The target is the PTS EIIA type-4 domain-containing protein from Lactobacillales.

Target sequence: MDRTIIVLCHGFWGQSLVNDFQEFFGSSCEIKVFPLGKDTSKEKYEKDVLSYAKNKPQSILVCDLFGSTTFQVALKIALDSKIPAFMNLSLGLLMSIADILEEEKSFEESIDTLELNESLCRNNIVRLYHEFKNGGDTNGRIDTNKN

Starting binder sequence: SEEEVEEILKEIEEAKSSEELIKPLLKLAKAGQKKAVSEVLSKYSKEELEDLLKVARKRYKEAMKAYRRGKGSERDVLIVKILIMAIIFAIDEQ

Folding the sequences together gives this model.
Amino acid sequence: MDRTIIVLCHGFWGQSLVNDFQEFFGSSCEIKVFPLGKDTSKEKYEKDVLSYAKNKPQSILVCDLFGSTTFQVALKIALDSKIPAFMNLSLGLLMSIADILEEEKSFEESIDTLELNESLCRNNIVRLYHEFKNGGDTNGRIDTNKN
Amino acid sequence: SEEEVEEILKEIEEAKSSEELIKPLLKLAKAGQKKAVSEVLSKYSKEELEDLLKVARKRYKEAMKAYRRGKGSERDVLIVKILIMAIIFAIDEQ
Repeated sequence: MDRTIIVLCHGFWGQSLVNDFQEFFGSSCEIKVFPLGKDTSKEKYEKDVLSYAKNKPQSILVCDLFGSTTFQVALKIALDSKIPAFMNLSLGLLMSIADILEEEKSFEESIDTLELNESLCRNNIVRLYHEFKNGGDTNGRIDTNKN
Repeated sequence: SEEEVEEILKEIEEAKSSEELIKPLLKLAKAGQKKAVSEVLSKYSKEELEDLLKVARKRYKEAMKAYRRGKGSERDVLIVKILIMAIIFAIDEQ
């Protein structure tokens, strides 16, 4: 399998997490970390990630924090490249995604599984984007009354 | 009400900084006025919106902290999330 998880993370902790994940669990997925340094512009960071992602047709994105620079970059690339993106990087998030990507399925079937997974849906960046955008169809009202 | 929204919009017009903008923008979002929030944000430059986003992220951290301590509501957190998404959309439209 030539599937890749592309991780966008502030600083170096994301690389340590991924190294430990691979050490203890040995995923068949390639996991590539793009650390965001304080000296890296958002535009250069975005270009570097996009350039890598273009060479990985079976990839998905994971970022560390909602609303952060890595979130903004992940969302833009996910929309432009039509690939899934998730936020709130953790060992559990990586395990859930990797387990789905390692199944004997086509990549499209794996994406469908990722999109329907209950434990992942709260972290799905592209889903959040569409829910916000489509919520505007209610005559400019935002539905904030959920149980 | 239309009167409340007009009062909020006047507050926004009088704001001189991102710090002054955040509160009336949150009031507008809380009132369910997503289209009005987007319309207001469309008037700012990319640089001004990036500064506003920094202020909104600080407000998000505060709302999450209050919620975890039992002093704030999940709805307060949601309203800040909505504003952050609106700012990100406005930046992307530049």

Every structure and outcome here is computed: each verdict comes from how a structure prediction model scores the interface, and no experiment has confirmed any of them.

### Q33R

Position 33 lies in the loop between the binder's helices 2 and 3. In the starting design, Q33 has no steady contact with the target. The mutation swaps a neutral polar side chain for a longer, positively charged one.

The variant is more likely to bind, by the model, and becomes the working design. R33 now hydrogen-bonds to the target's N139, and the backbone of the binder's K35 gains a hydrogen bond to the target's D137. Arginine's reach and polarity probably suit this polar loop, though the whole predicted pose also shifts, so the side chain may not account for everything.

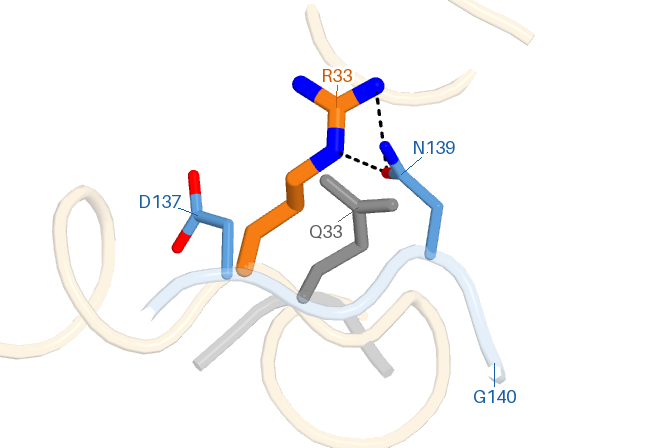
Q33R, with the old side chain in gray, the new one in orange and the target's D137, N139 and G140 in blue. Dashes in these pictures mark polar contacts in a single prediction; only those that persist from model to model count as bonds in the text.

### G32Y + K46S

G32 neighbors the new arginine and shares a backbone-to-backbone hydrogen bond with the target's T138. K46, on helix 4, comes only loosely near the target's E43. One mutation adds a large aromatic ring; the other replaces a long charged side chain with a small polar one.

By the model, this variant is about as likely to bind as the working design, which stays unchanged. Y32 lies against the target's R141 and I142, while S46 has no steady contact and the pose shifts. The tyrosine's added surface may simply offset the lost backbone bond, but the paired mutations can't be separated.

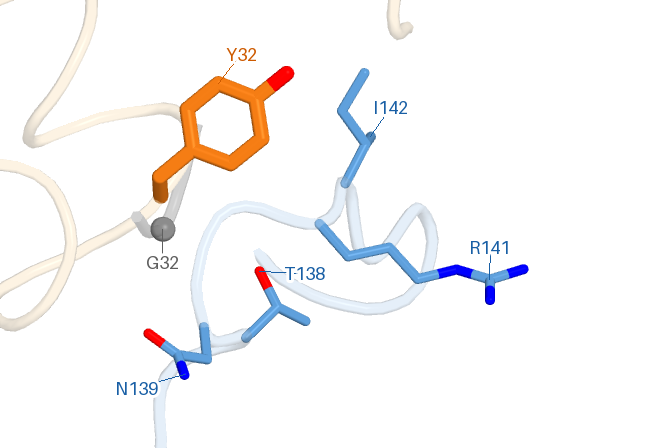
G32Y beside the target's T138, N139, R141 and I142.

### R57Q + I82Y

R57, on helix 4, hydrogen-bonds to the backbone of the target's G67 and to Q72, and rests against S68. I82, on helix 5, only grazes the target's F132. Here a charged side chain becomes a shorter neutral one, and an aliphatic side chain becomes a bulky aromatic one.

The model rates this variant less likely to bind, so the working design stands. Q57 keeps the bond to G67's backbone but loses S68 and Q72. Y82 gains contact with the target's F132 and I142, yet the pose shifts, and the binder's K34 and K35 lose their contacts with F132 and D137. Glutamine's shorter reach may contribute, but neither mutation can be blamed alone.

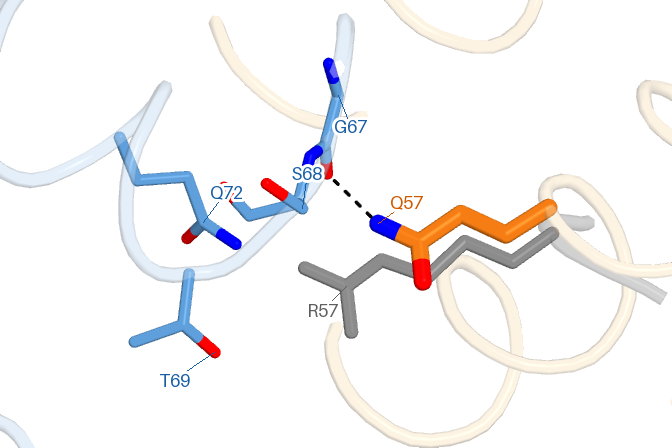
R57Q near the target's G67, S68, T69 and Q72.

### F89I

F89 sits near the end of helix 5, against the target's Y129, F132 and K133. The mutation replaces its aromatic ring with a smaller, branched aliphatic side chain.

This variant is far more likely to bind, by the model, and becomes the working design. Strikingly, I89 touches the same target residues as before, so the contacts don't explain the size of the gain. A plausible reading is that isoleucine stays nonpolar while taking up less room in this patch.

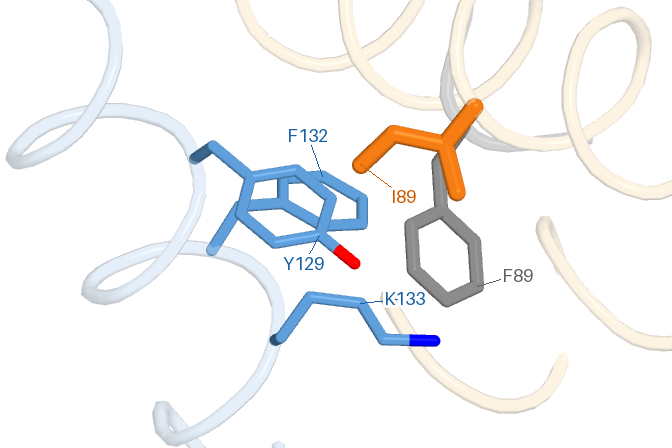
F89I against the target's Y129, F132 and K133.

### K34H + R57Q

K34 begins helix 3. Its side chain hydrogen-bonds to the backbone of the target's F132 and lies against that residue, while its own backbone bonds to D137. R57 still holds G67's backbone, S68 and Q72. Both mutations shorten a long, positively charged side chain.

By the model, the variant is far less likely to bind, and the working design is kept. H34 retains its packing on F132 and its backbone bond to D137, but not the side-chain bond. Q57 keeps only the bond to G67's backbone. The binder's L53 also comes away from the target's Q72, despite a new salt bridge between the binder's D92 and the target's K76. Lost polar reach at both positions is a likely factor, with the shares unknown.

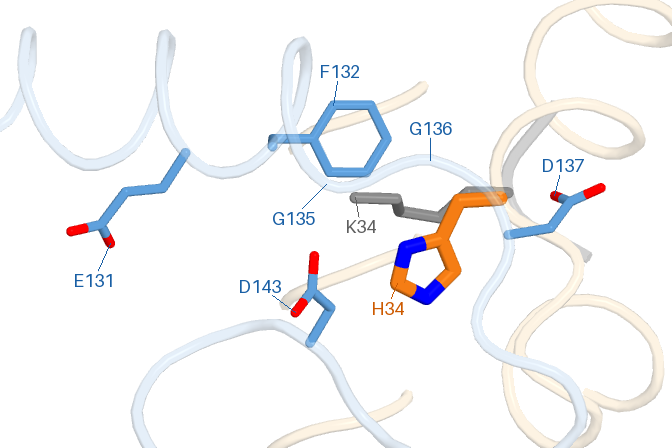
K34H near the target's E131, F132, G135, G136, D137 and D143.

### K30R + R75E

K30, on helix 2, has no steady target contact. R75, early in helix 5, lies against the target's I142. The first mutation preserves positive charge; the second reverses it.

The model sees no real change in how likely this variant is to bind, and the working design stays. R30 still makes no steady contact, and E75 leaves I142 without replacing it. The arginine's packing there is probably not essential, although a small effect from one mutation could hide one from the other.

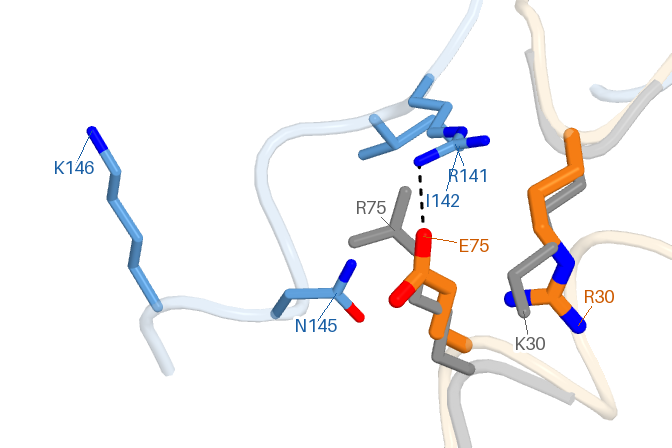
R75E and K30R, with the target's R141, I142, N145 and K146.

### I82Y + A86F

These positions lie one turn apart on helix 5. I82 grazes the target's F132, and A86 packs against the same residue. Both mutations introduce large aromatic side chains.

This variant is far less likely to bind, by the model, so the working design remains. Y82 reaches the target's F132 and I142, and F86 still touches F132, but the binder's K34 loses both its packing on F132 and its bond to that residue's backbone. The added bulk may crowd this area; which ring matters more is unresolved.

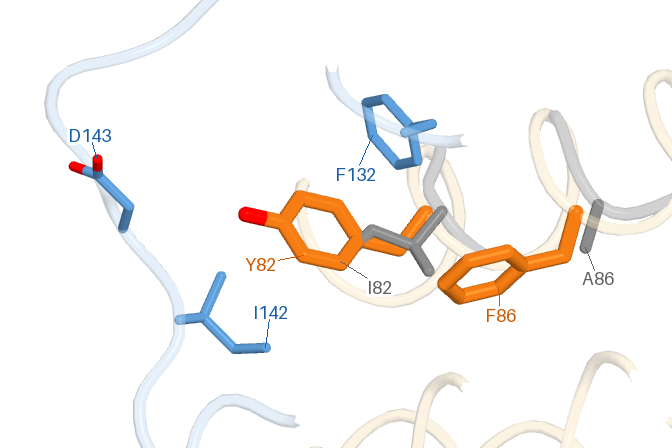
I82Y and A86F around the target's F132, I142 and D143.

### E62D

E62 lies toward the end of helix 4 and has no steady contact with the target. The mutation shortens the side chain but keeps its negative charge.

The variant and the working design are about equally likely to bind, by the model, and the working design is retained. D62 makes no steady contact either, though the binder's I82 now packs on the target's I142. A conservative change away from the interface would be expected to matter little.

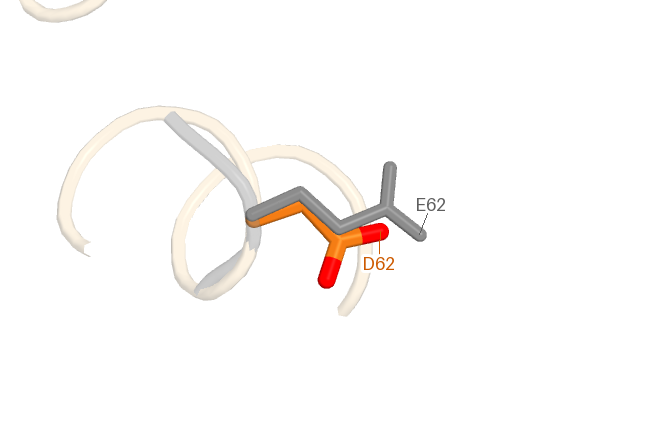
E62D, a position with no target residue close enough to be drawn.

### L53M + R75Y

L53, on helix 4, packs on the target's Q72, while R75 lies against I142. One mutation exchanges a branched nonpolar side chain for a flexible one; the other replaces positive charge with an aromatic ring.

By the model, the variant is less likely to bind, leaving the working design in place. M53 has only loose contact with the target's G67 and Q72, and Y75 moves to D143. The binder's R57 also loses its hydrogen bonds to G67's backbone and Q72, a probable part of the cost. The pairing hides which mutation causes it.

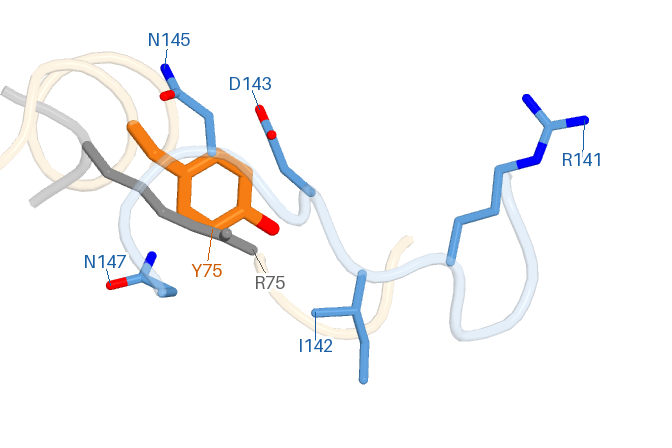
R75Y near the target's R141, I142, D143, N145 and N147.

### K35N

K35, on helix 3, packs on the target's D137 and hydrogen-bonds to it through its own backbone. The mutation removes a positive charge and leaves a shorter polar side chain.

The model finds this variant about as likely to bind, and the working design does not change. N35 keeps both contacts. Because the hydrogen bond belongs to the backbone, it may tolerate a different side chain.

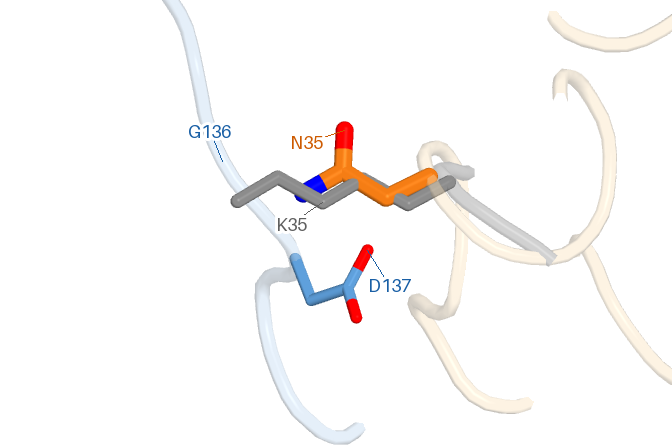
K35N beside the target's G136 and D137.

### A31L

A31, at the end of helix 2, comes only loosely near the target's T138. The mutation enlarges a small nonpolar side chain.

There is no real difference in predicted binding, and the working design stays as it was. Position 31 now shares a backbone-to-backbone hydrogen bond with the target's G140, and the binder's I82 packs on I142. The leucine side chain itself gains no steady contact, which may be why its extra size brings no benefit.

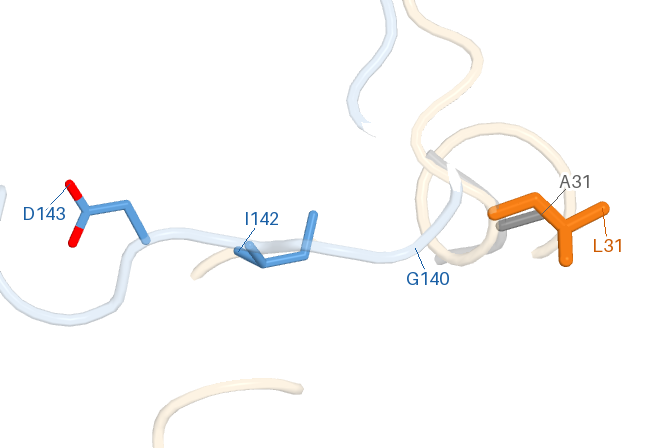
A31L near the target's G140, I142 and D143.

### K81F

K81, on helix 5, packs on the target's F66. The mutation trades its long charged side chain for an aromatic ring.

This variant is far less likely to bind, by the model, and is not carried forward. F81 keeps F66 and adds L128, so its own contacts don't explain the drop. One possible factor is that the binder's R57 loses its hydrogen bond to the target's Q72, even as it packs on G67.

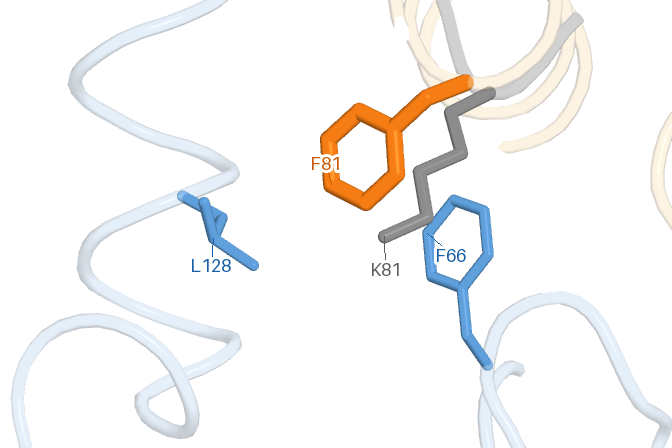
K81F against the target's F66 and L128.

### A36T

A36, on helix 3, has no steady contact with the target. The mutation adds a little bulk and a hydroxyl group.

Predicted binding is essentially level with that of the working design, which is kept. T36 comes only loosely near the target's D137, probably too weak a contact to matter.

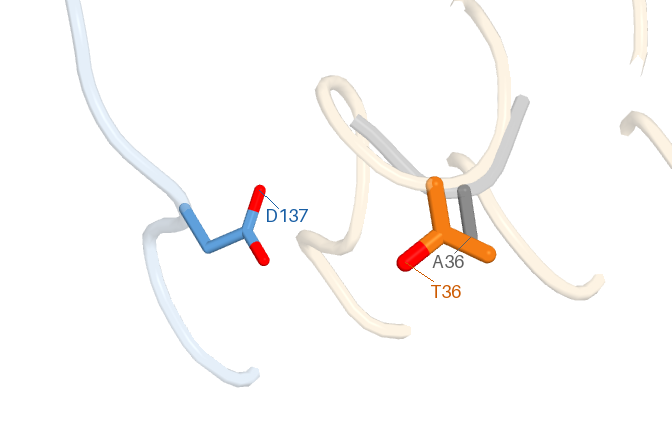
A36T near the target's D137.

### A36T + M85L

A36T returns alongside a mutation on helix 5. M85 packs into a nonpolar group formed by the target's F66, F71, L128, Y129 and F132. Leucine is also nonpolar, but branched and less flexible.

The variant is more likely to bind, by the model, and becomes the working design. L85 keeps F71, L128 and F132 but gives up F66 and Y129, while T36 has no steady contact. Since A36T alone changes little, M85L is the likelier source of the gain. Leucine's lower flexibility may help, though the contacts themselves don't show why.

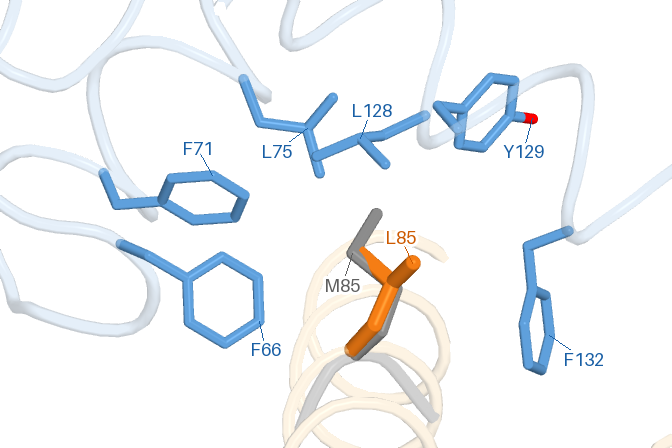
M85L among the target's F66, F71, L75, L128, Y129 and F132.

### R57N

R57 again holds the target's G67 backbone, S68 and Q72. This time the mutation is made alone, leaving a short, neutral polar side chain.

The model considers the variant less likely to bind, and the working design stands. N57 keeps the bond to G67's backbone but loses S68 and Q72. Asparagine is probably too short to serve all of these contacts at once.

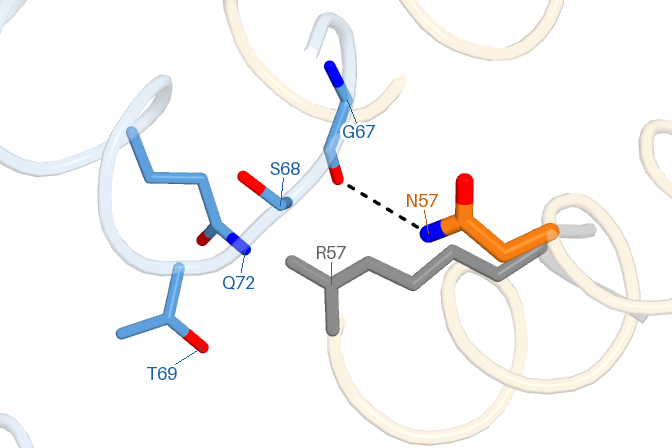
R57N near the target's G67, S68, T69 and Q72.

### K35N on the newer working design

K35 still hydrogen-bonds through its backbone to the target's D137. The same mutation as before is now tried alongside T36 and L85.

Again the variant is about as likely to bind, by the model, and the working design is unchanged. N35 keeps the backbone bond and packs on D137, while the binder's K34 gains a hydrogen bond to the backbone of G135. That addition brings no clear predicted benefit.

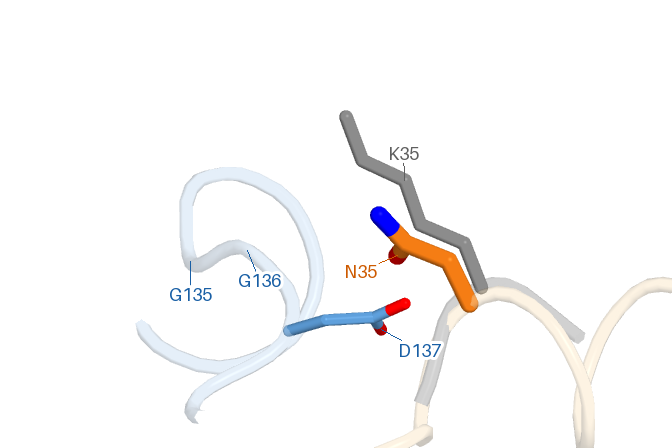
K35N beside the target's G135, G136 and D137.

### What this target wants from a binder

The best design overall is the variant with A36T + M85L, which also carries Q33R and F89I. By the model, it is far more likely to bind than the starting design.

Final binder sequence: SEEEVEEILKEIEEAKSSEELIKPLLKLAKAGRKKTVSEVLSKYSKEELEDLLKVARKRYKEAMKAYRRGKGSERDVLIVKILILAIIIAIDEQ

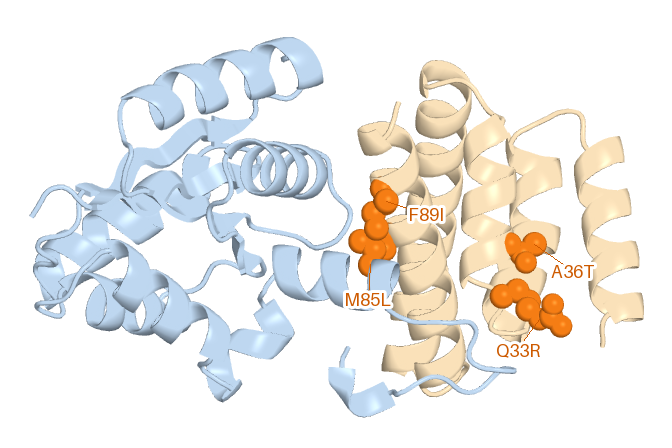
The whole final complex, with the target in pale blue, the binder in pale orange and the side chains that differ from the start as orange spheres.

The predictions favor a nonpolar helix 5 that fits the target's F71, L128, Y129 and F132 without excess bulk. Isoleucine at 89 has the clearest support, and leucine at 85 is favored with slightly less certainty. Large aromatics at 82 and 86 are best avoided together; neither has been tested alone. At 81, lysine is preferred over phenylalanine, even though phenylalanine makes more contact.

On helix 4, position 57 calls for arginine, which reaches the target's G67 backbone, S68 and Q72 together. Asparagine alone lowers predicted binding, and glutamine appears only in weaker pairs. Nearby, E50 forms a salt bridge with the target's K42 and L53 packs on Q72. Both are sensible to keep, though E50 is untested and L53 was changed only alongside R75.

Around the target's 137–140 loop, arginine at 33 is favored, and K34 is worth keeping for its contacts with F132 and D137, though its one replacement came with R57Q. Position 35 tolerates asparagine, while 31, 36 and 62 accept the changes tried with little predicted effect. These are freer places to adjust other properties. The broader lesson is that added contact is a poor guide by itself: fit, and keeping R57 in place, seem to matter more.